User: The target is a DUF2190 family protein from Bacillota, possibly a single domain of it: MAKGAYIQRGDTLDFTNSSGSDIAYGDVVPITSRIGIAGENIKNGATGSLKIVGVFELPADNTAAFAVGDVVYWDAENSIVEKTAGAYKAGVVVEAKAQAGTLAKVKID

The starting binder is this nanobody: QVQLVESGGGLVQPGGSLRLSCAASGFSLSTFPSGFMGWFRQAPGQGLEAVAAISKTGAYTYYADSVKGRFTISRDNSKNTLYLQMNSLRAEDTAVYYCAAGLNFIPGSYGGARYWGQGTLVTVSS

Predicted starting complex, target first:
């Protein structure tokens, strides 16, 4: 009885911004337990597109090294990805980052 | 209307110290969605250089190599104010210093900041 019907590839998500602030193109946007990257400016109260698949260069914890394959989490309060598990799983590191490195390349799904 | 106002610039001898302040109004530092604030500088005839940046909680900081160990960025979210403590000043630190907020999180690069102050001049001269 249970079947899955194909709808679309699912690279993006329609997101209604109810945060109280405008979202700018390229902003990291928490979504329940994951993140998306704003594909356009999204005014408060408006609906716009978030990218939910792809490799993105994200600000990163500059006190720890990341290895390829590490799972990283978005620290929404400090606006960086880190290896410490938290509320928002960002994805998987696809290129090693030195301890002092400020950016990480992360596949977000 | 978001406003950033720098203060604390002036003339100082080499080896001296200054503390820059940046008062924010029109938004709360503790609730601003883009968590990084920072200081940039522009020397005469030079491009804009990122000097230091600090995350919302203060847990993560960035410093340009040219200022590491001499400058300290801090923030007081209860006063809506960003600080730059500048010690052991050198002639090459002479520049207009700008406070910036809403950084696109590319520390050490020229990524766009959403909001800018008008700048405060720091002159380091004998």
């Amino acid at each position: 009885m249970a079947k899955g019907a194909y709808i679309q590839r699912g690279d993006t998500l329609d997101f209604t911004n109810s945060s109280g602030s405008d979202i700018a193109y390229g902003d990291v946007v928490p979504i329940t337990s994951r993140i998306g990257i704003a594909g356009e400016n999204i005014k408060n109260g408006a609906t716009g597109s978030l990218k939910i698949v792809g490799v993105f260069e994200l600000p990163a914890d500059n006190t720890a090294a990341f290895a390829v394959g590490d799972v990283v989490y978005w620290d929404a309060e400090n606006s960086i990805v880190e290896k410490t598990a938290g509320a928002y799983k960002a994805g998987v590191v696809v290129e090693a980052k030195a301890q002092a490195g400020t950016l990480a390349k992360v596949k977000i799904d | 209307q978001v406003q950033l106002v720098e203060s604390g610039g002036g003339l100082v001898q080499p080896g001296g110290s200054l503390r820059l302040s940046c008062a924010a109004s029109g938004f709360s530092l503790s609730t601003f969605p883009s968590g990084f604030m920072g200081w940039f500088r522009q020397a005469p005839g030079q491009g804009l250089e990122a000097v230091a940046a600090i995350s919302k909680t203060g847990a993560y900081t960035y410093y340009a190599d040219s200022v590491k160990g001499r400058f300290t960025i801090s923030r007081d979210n209860s006063k809506n104010t960003l600080y730059l403590q500048m010690n052991s000043l050198r002639a090459e630190d002479t520049a207009v210093y700008y406070c910036a907020a809403g950084l696109n999180f590319i520390p050490g690069s020229y990524g766009g900041a959403r909001y800018w102050g008008q700048g405060t001049l720091v002159t380091v001269s004998s």

Where do they meet?

Model: The nanobody's CDR2 loop rests against target Asp61, Asn62, Glu77, Asn78, Ile80 and Glu82. CDR1 meets target Ser79 and Ile80, while CDR3 reaches target Asp27 and Thr102. Numbering is sequential along each chain, without an antibody scheme. All structures and effects here come from a structure prediction model, so real binding may differ.

User: What does the first trial, Thr57→Tyr + Phe105→Ile, do to the binder?

Model: Predicted affinity is far lower than for the start, our baseline. In CDR2, Thr57 nestles against target Glu77 and Asn78 and hydrogen-bonds to the latter, while CDR3's Phe105 only grazes target Leu103. Tyrosine may be too bulky, but the variant has no reliable pose to confirm that.

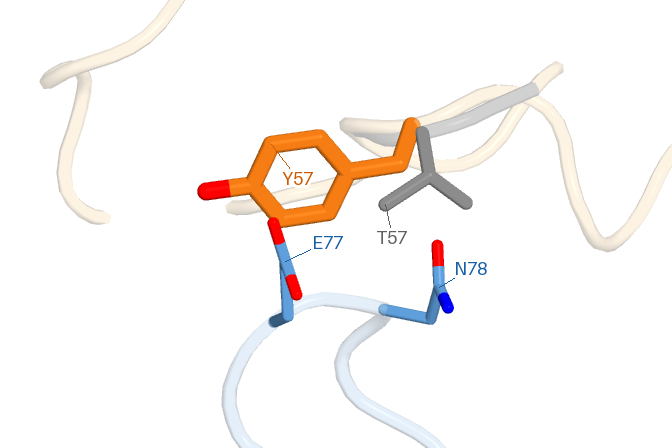
Thr57→Tyr is overlaid on the baseline pose, with the old side chain gray, the new one orange, and target Glu77 and Asn78 blue. In every panel, a dashed line is a polar contact in that particular model; the description keeps to bonds found in a majority of the models.

User: And Gly35→Asn + Thr61→Gly?

Model: It ranks worse. Gly35 in CDR1 and Thr61 in CDR2 make backbone hydrogen bonds to target Ser79 and Asn62, respectively. The new contacts are uncertain, but removing or adding glycine changes backbone flexibility, which could disturb either bond.

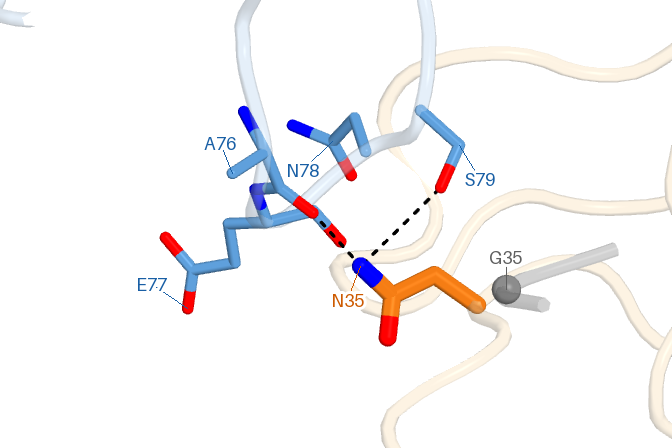
Gly35→Asn appears beside target Asn78 and Ser79.

User: What about Pro33→Ser + Thr57→Gln?

Model: Computed binding goes down sharply. CDR1's Pro33 hardly reaches target Ser79 but may stiffen its own loop. Glutamine is polar like threonine, yet perhaps too long to keep the bonds to target Asn78.

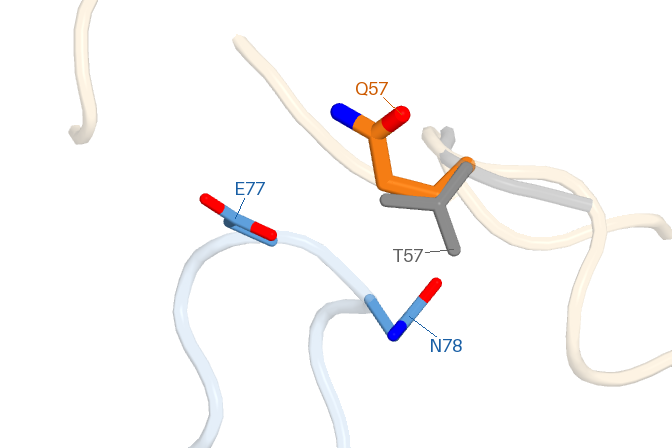
Thr57→Gln is shown with target Glu77 and Asn78.

User: How does Ser55→Leu + Tyr60→Lys fare?

Model: It is far less likely to bind, by the model. In CDR2, Ser55 hydrogen-bonds to target Asn78, while Tyr60 lies against target Asp61, Asn78 and Ile80 and hydrogen-bonds to Glu82. No dependable pose emerges, but losing both hydroxyls and the ring plausibly undoes this cluster.

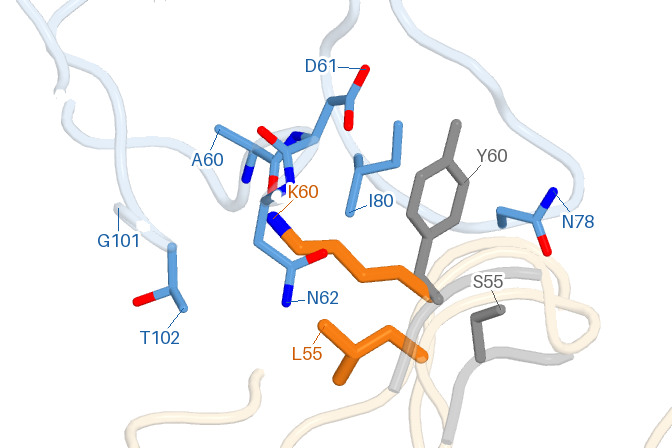
Ser55→Leu + Tyr60→Lys is overlaid on the baseline pose near target Asp61, Asn78 and Ile80.

User: What happens with Phe36→His + Phe105→Ser?

Model: The design ranks far worse. CDR1's Phe36 covers target Ser79 and Ile80, and the more polar histidine may suit that isoleucine poorly. Position 105 loses its ring too, so the effects cannot be separated.

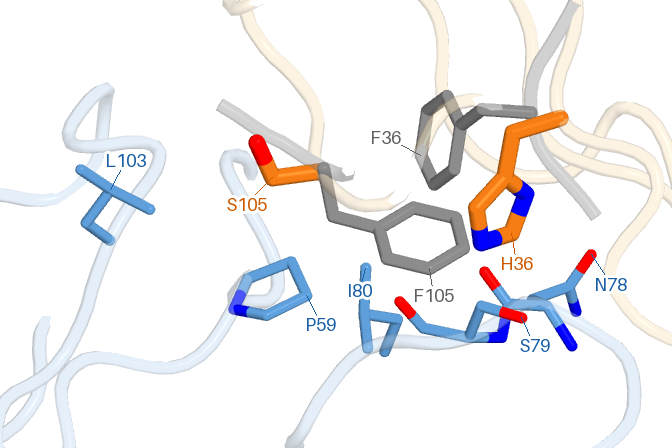
Phe36→His + Phe105→Ser is placed on the baseline pose beside target Ser79, Ile80 and Leu103.

User: And Tyr60→His + Thr61→Ser?

Model: Predicted affinity is much lower. Serine could in principle keep the backbone bond to target Asn62, so suspicion falls on histidine, which may be too short to reach target Glu82.

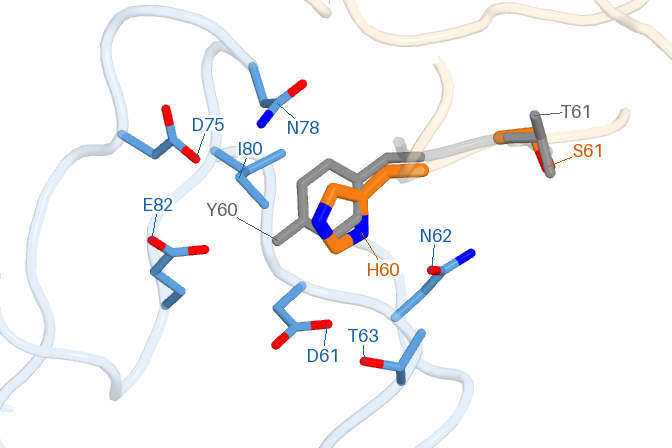
Tyr60→His + Thr61→Ser appears with target Asn62, Ile80 and Glu82.

User: What comes of Phe36→Leu + Tyr60→Lys + Arg114→Tyr?

Model: Computed binding drops steeply. Both rings that meet target Ile80 disappear, as does the charge behind the salt bridge from CDR3's Arg114 to target Asp27. Any of these losses could contribute.

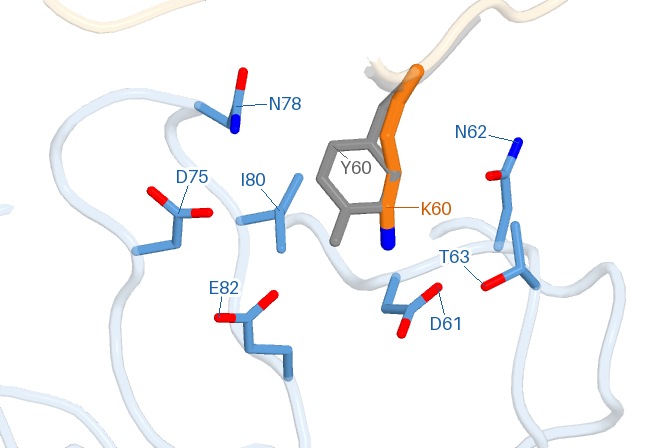
Tyr60→Lys is superimposed on the baseline pose near target Asp61, Ile80 and Glu82.

User: How about Tyr60→Asn + Tyr62→Thr?

Model: By the model, binding is much less likely. Tyr62 in CDR2 only brushes target Thr102, so the greater cost may be at position 60, where asparagine lacks tyrosine's broad surface and reach.

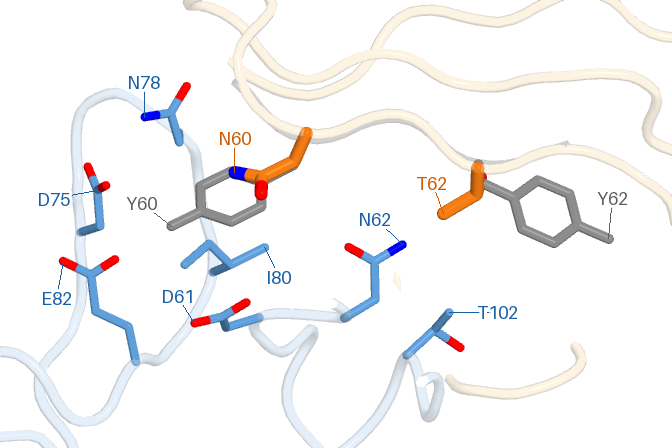
Tyr60→Asn + Tyr62→Thr is laid onto the baseline pose with target Asn78, Ile80 and Thr102.

User: What does Tyr60→Trp + Thr61→Asp do?

Model: It ranks far below the baseline. Tryptophan is aromatic but may not fit tyrosine's space, and aspartate adds negative charge near target Asp61. Without a trustworthy pose, both explanations are guesses.

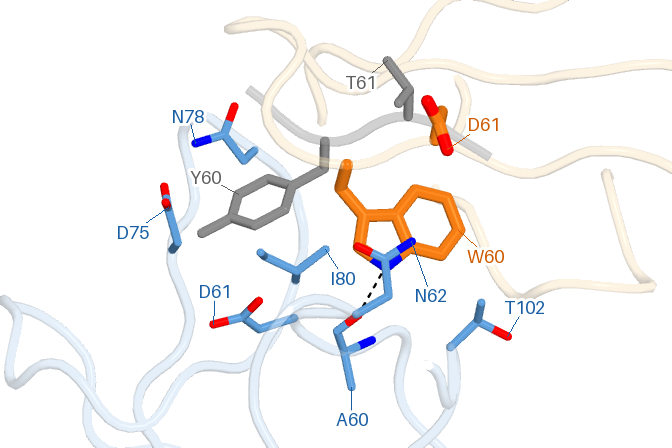
Tyr60→Trp + Thr61→Asp is drawn with target Asp61, Asn62 and Ile80.

User: And Tyr60→Arg + Phe105→Tyr?

Model: This pair has far lower predicted affinity. Arginine might seem suited to target Asp61 and Glu82, but charge apparently cannot replace tyrosine's fit. The added hydroxyl near target Leu103 could also matter.

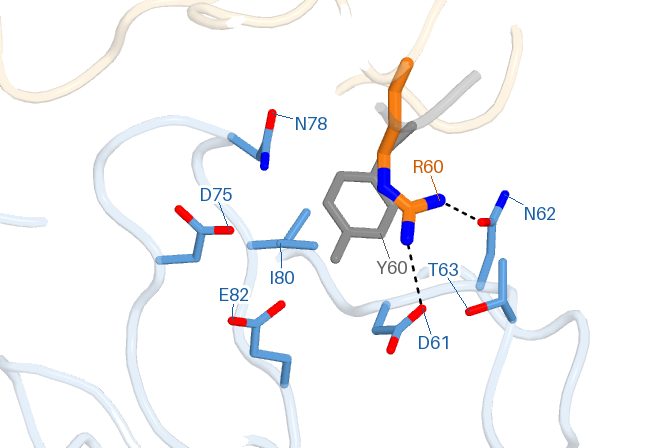
Tyr60→Arg appears among target Asp61, Asp75 and Glu82.

User: What about Ser34→Ala + Thr57→Leu + Tyr60→Phe?

Model: Computed binding falls a long way. CDR1's Ser34 has no consistent target contact, but the other substitutions remove hydroxyls from residues bonded to target Asn78 and Glu82. Hydrophobic contact alone seems insufficient here.

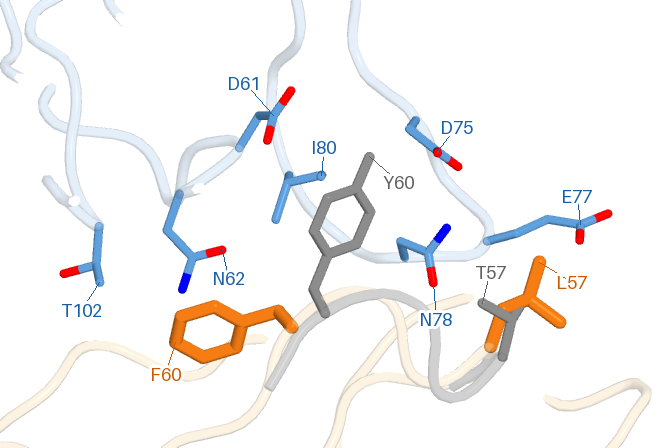
Thr57→Leu + Tyr60→Phe is shown beside target Glu77, Asn78 and Ile80.

User: How does Ser55→Asp + Phe105→Tyr compare?

Model: It ranks much worse. Little Ser55 fits against target Asn78, where aspartate may be crowded or repelled by nearby target Glu77. Tyr105 again appears only in combination, so its share is unknown.

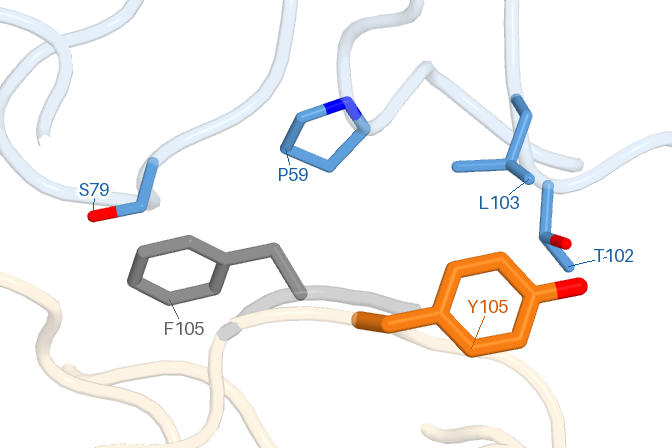
Phe105→Tyr is overlaid on the baseline pose near target Pro59 and Leu103.

User: And Thr57→Glu + Tyr60→His + Pro107→Ser?

Model: The model finds binding far less likely. Glutamate puts a like charge beside target Glu77, histidine may lose the bond to target Glu82, and CDR3 gives up the proline resting on target Thr102.

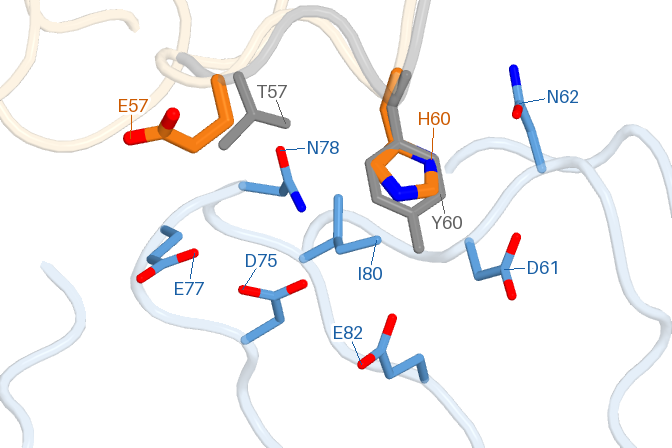
Thr57→Glu + Tyr60→His appears with target Glu77, Asn78 and Glu82.

User: What happens with Ala59→His + Phe105→Gln?

Model: Predicted affinity is lower. CDR2's Ala59 only skims target Asn78, as Phe105 does target Leu103, and the new pose is uncertain. The contacts do not explain this drop.

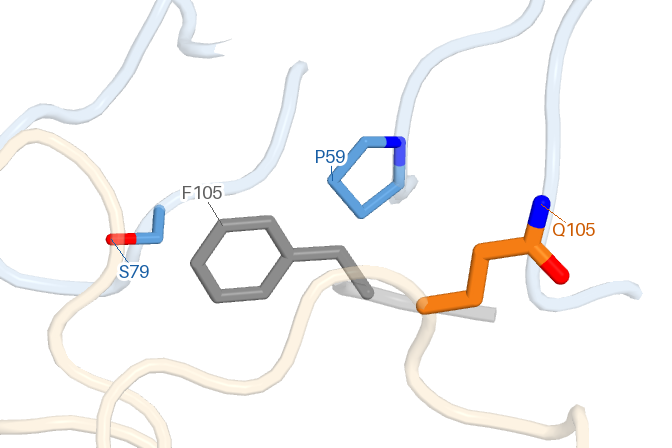
Phe105→Gln is drawn beside target Pro59 and Ser79.

User: How about Ser34→Gly + Thr57→Ile?

Model: Computed binding goes far down, and the start remains the baseline. Isoleucine branches like threonine but is larger and offers target Asn78 no hydroxyl, a plausible cost. Glycine might also loosen CDR1.

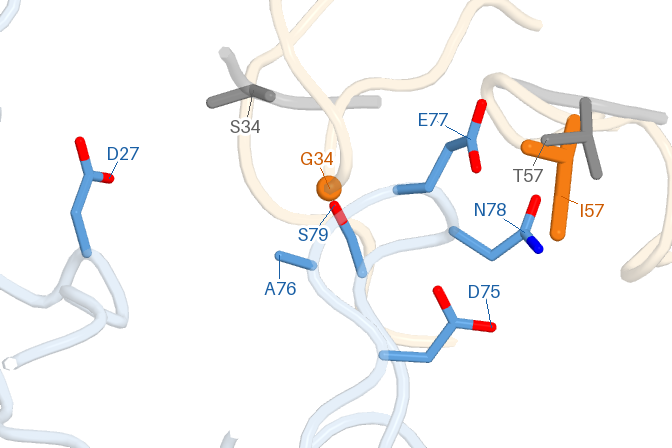
Ser34→Gly + Thr57→Ile is placed on the baseline pose with target Glu77, Asn78 and Ser79.

User: What does Ala59→Lys + Ile106→Phe do?

Model: It ranks better and becomes the baseline. The pose shifts, and Lys59 forms a salt bridge with target Glu82, where alanine merely skimmed target Asn78. In CDR3, Ile106's faint contact with target Leu103 gives way to Phe106 lying against target Asn62 and Thr102. The complementary charge, the broader ring or both could be responsible.

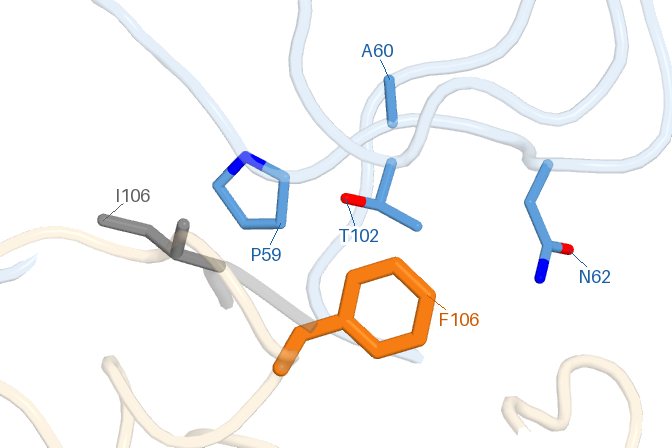
Ile106→Phe is shown near target Asn62 and Thr102, with the old binder laid onto the new pose.

User: And Phe32→Tyr + Gly102→Ile + Asn104→Gln?

Model: Predicted affinity is higher than for the new baseline, so these substitutions are kept too. Binder positions 32 in CDR1 and 102 in CDR3 make no lasting target contact before or after. Asn104 makes none either, but Gln104 hydrogen-bonds to target Asp27 and the backbone of target Tyr25, perhaps thanks to its extra length.

The pose shifts again: Phe106 gains contact with target Glu57 and Leu103, and Pro107 with target Pro59, while Arg114 loses its salt bridge to target Asp27. No single substitution can be credited.

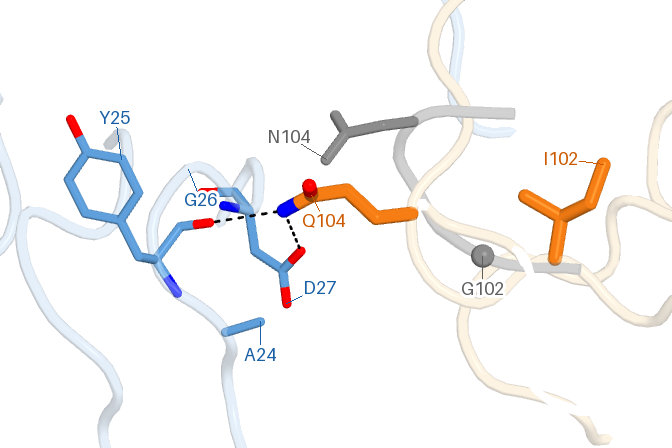
Gly102→Ile + Asn104→Gln appears beside target Tyr25, Gly26 and Asp27.

User: Which design is best overall?

Model: The one carrying Phe32→Tyr + Ala59→Lys + Gly102→Ile + Asn104→Gln + Ile106→Phe. It ranks far better than the start, with moderate confidence in its predicted interface.

Its sequence is: QVQLVESGGGLVQPGGSLRLSCAASGFSLSTYPSGFMGWFRQAPGQGLEAVAAISKTGKYTYYADSVKGRFTISRDNSKNTLYLQMNSLRAEDTAVYYCAAILQFFPGSYGGARYWGQGTLVTVSS

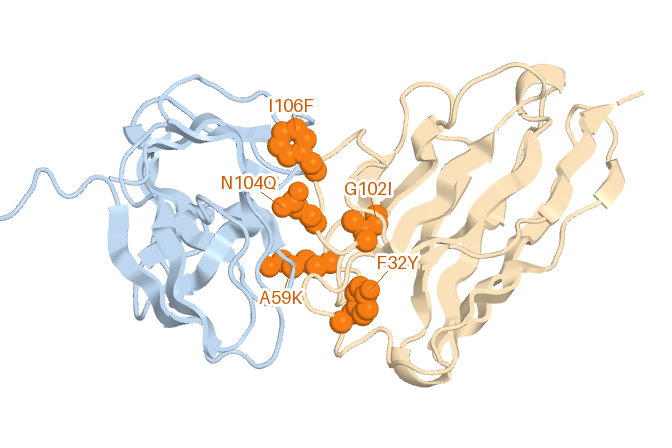
The whole final complex shows the target in pale blue, the binder in pale orange and the substituted side chains as orange spheres.

User: So what does this target want from a binder?

Model: The predictions favor a polar CDR2 built around target Asn78, with small hydroxyl residues at binder positions 55 and 57. They favor tyrosine at 60, whose hydroxyl reaches target Glu82 and whose ring joins Phe36 against target Ile80. Nearby, binder Lys56 leans on target Glu77, Thr61 bonds through its backbone to target Asn62, and Tyr62 bonds to the backbone of target Ala60.

Around that core, the favored design has a positive residue at 59 for target Glu82, a long amide at 104 for target Tyr25 and Asp27, and nonpolar rings at 105 to 107 covering target Pro59, Thr102 and Leu103.

The predictions argue against bulk or negative charge at binder positions 55 and 57, and against replacing Tyr60, Phe36 or Phe105. Because every trial combines substitutions, these preferences remain inferences about individual positions.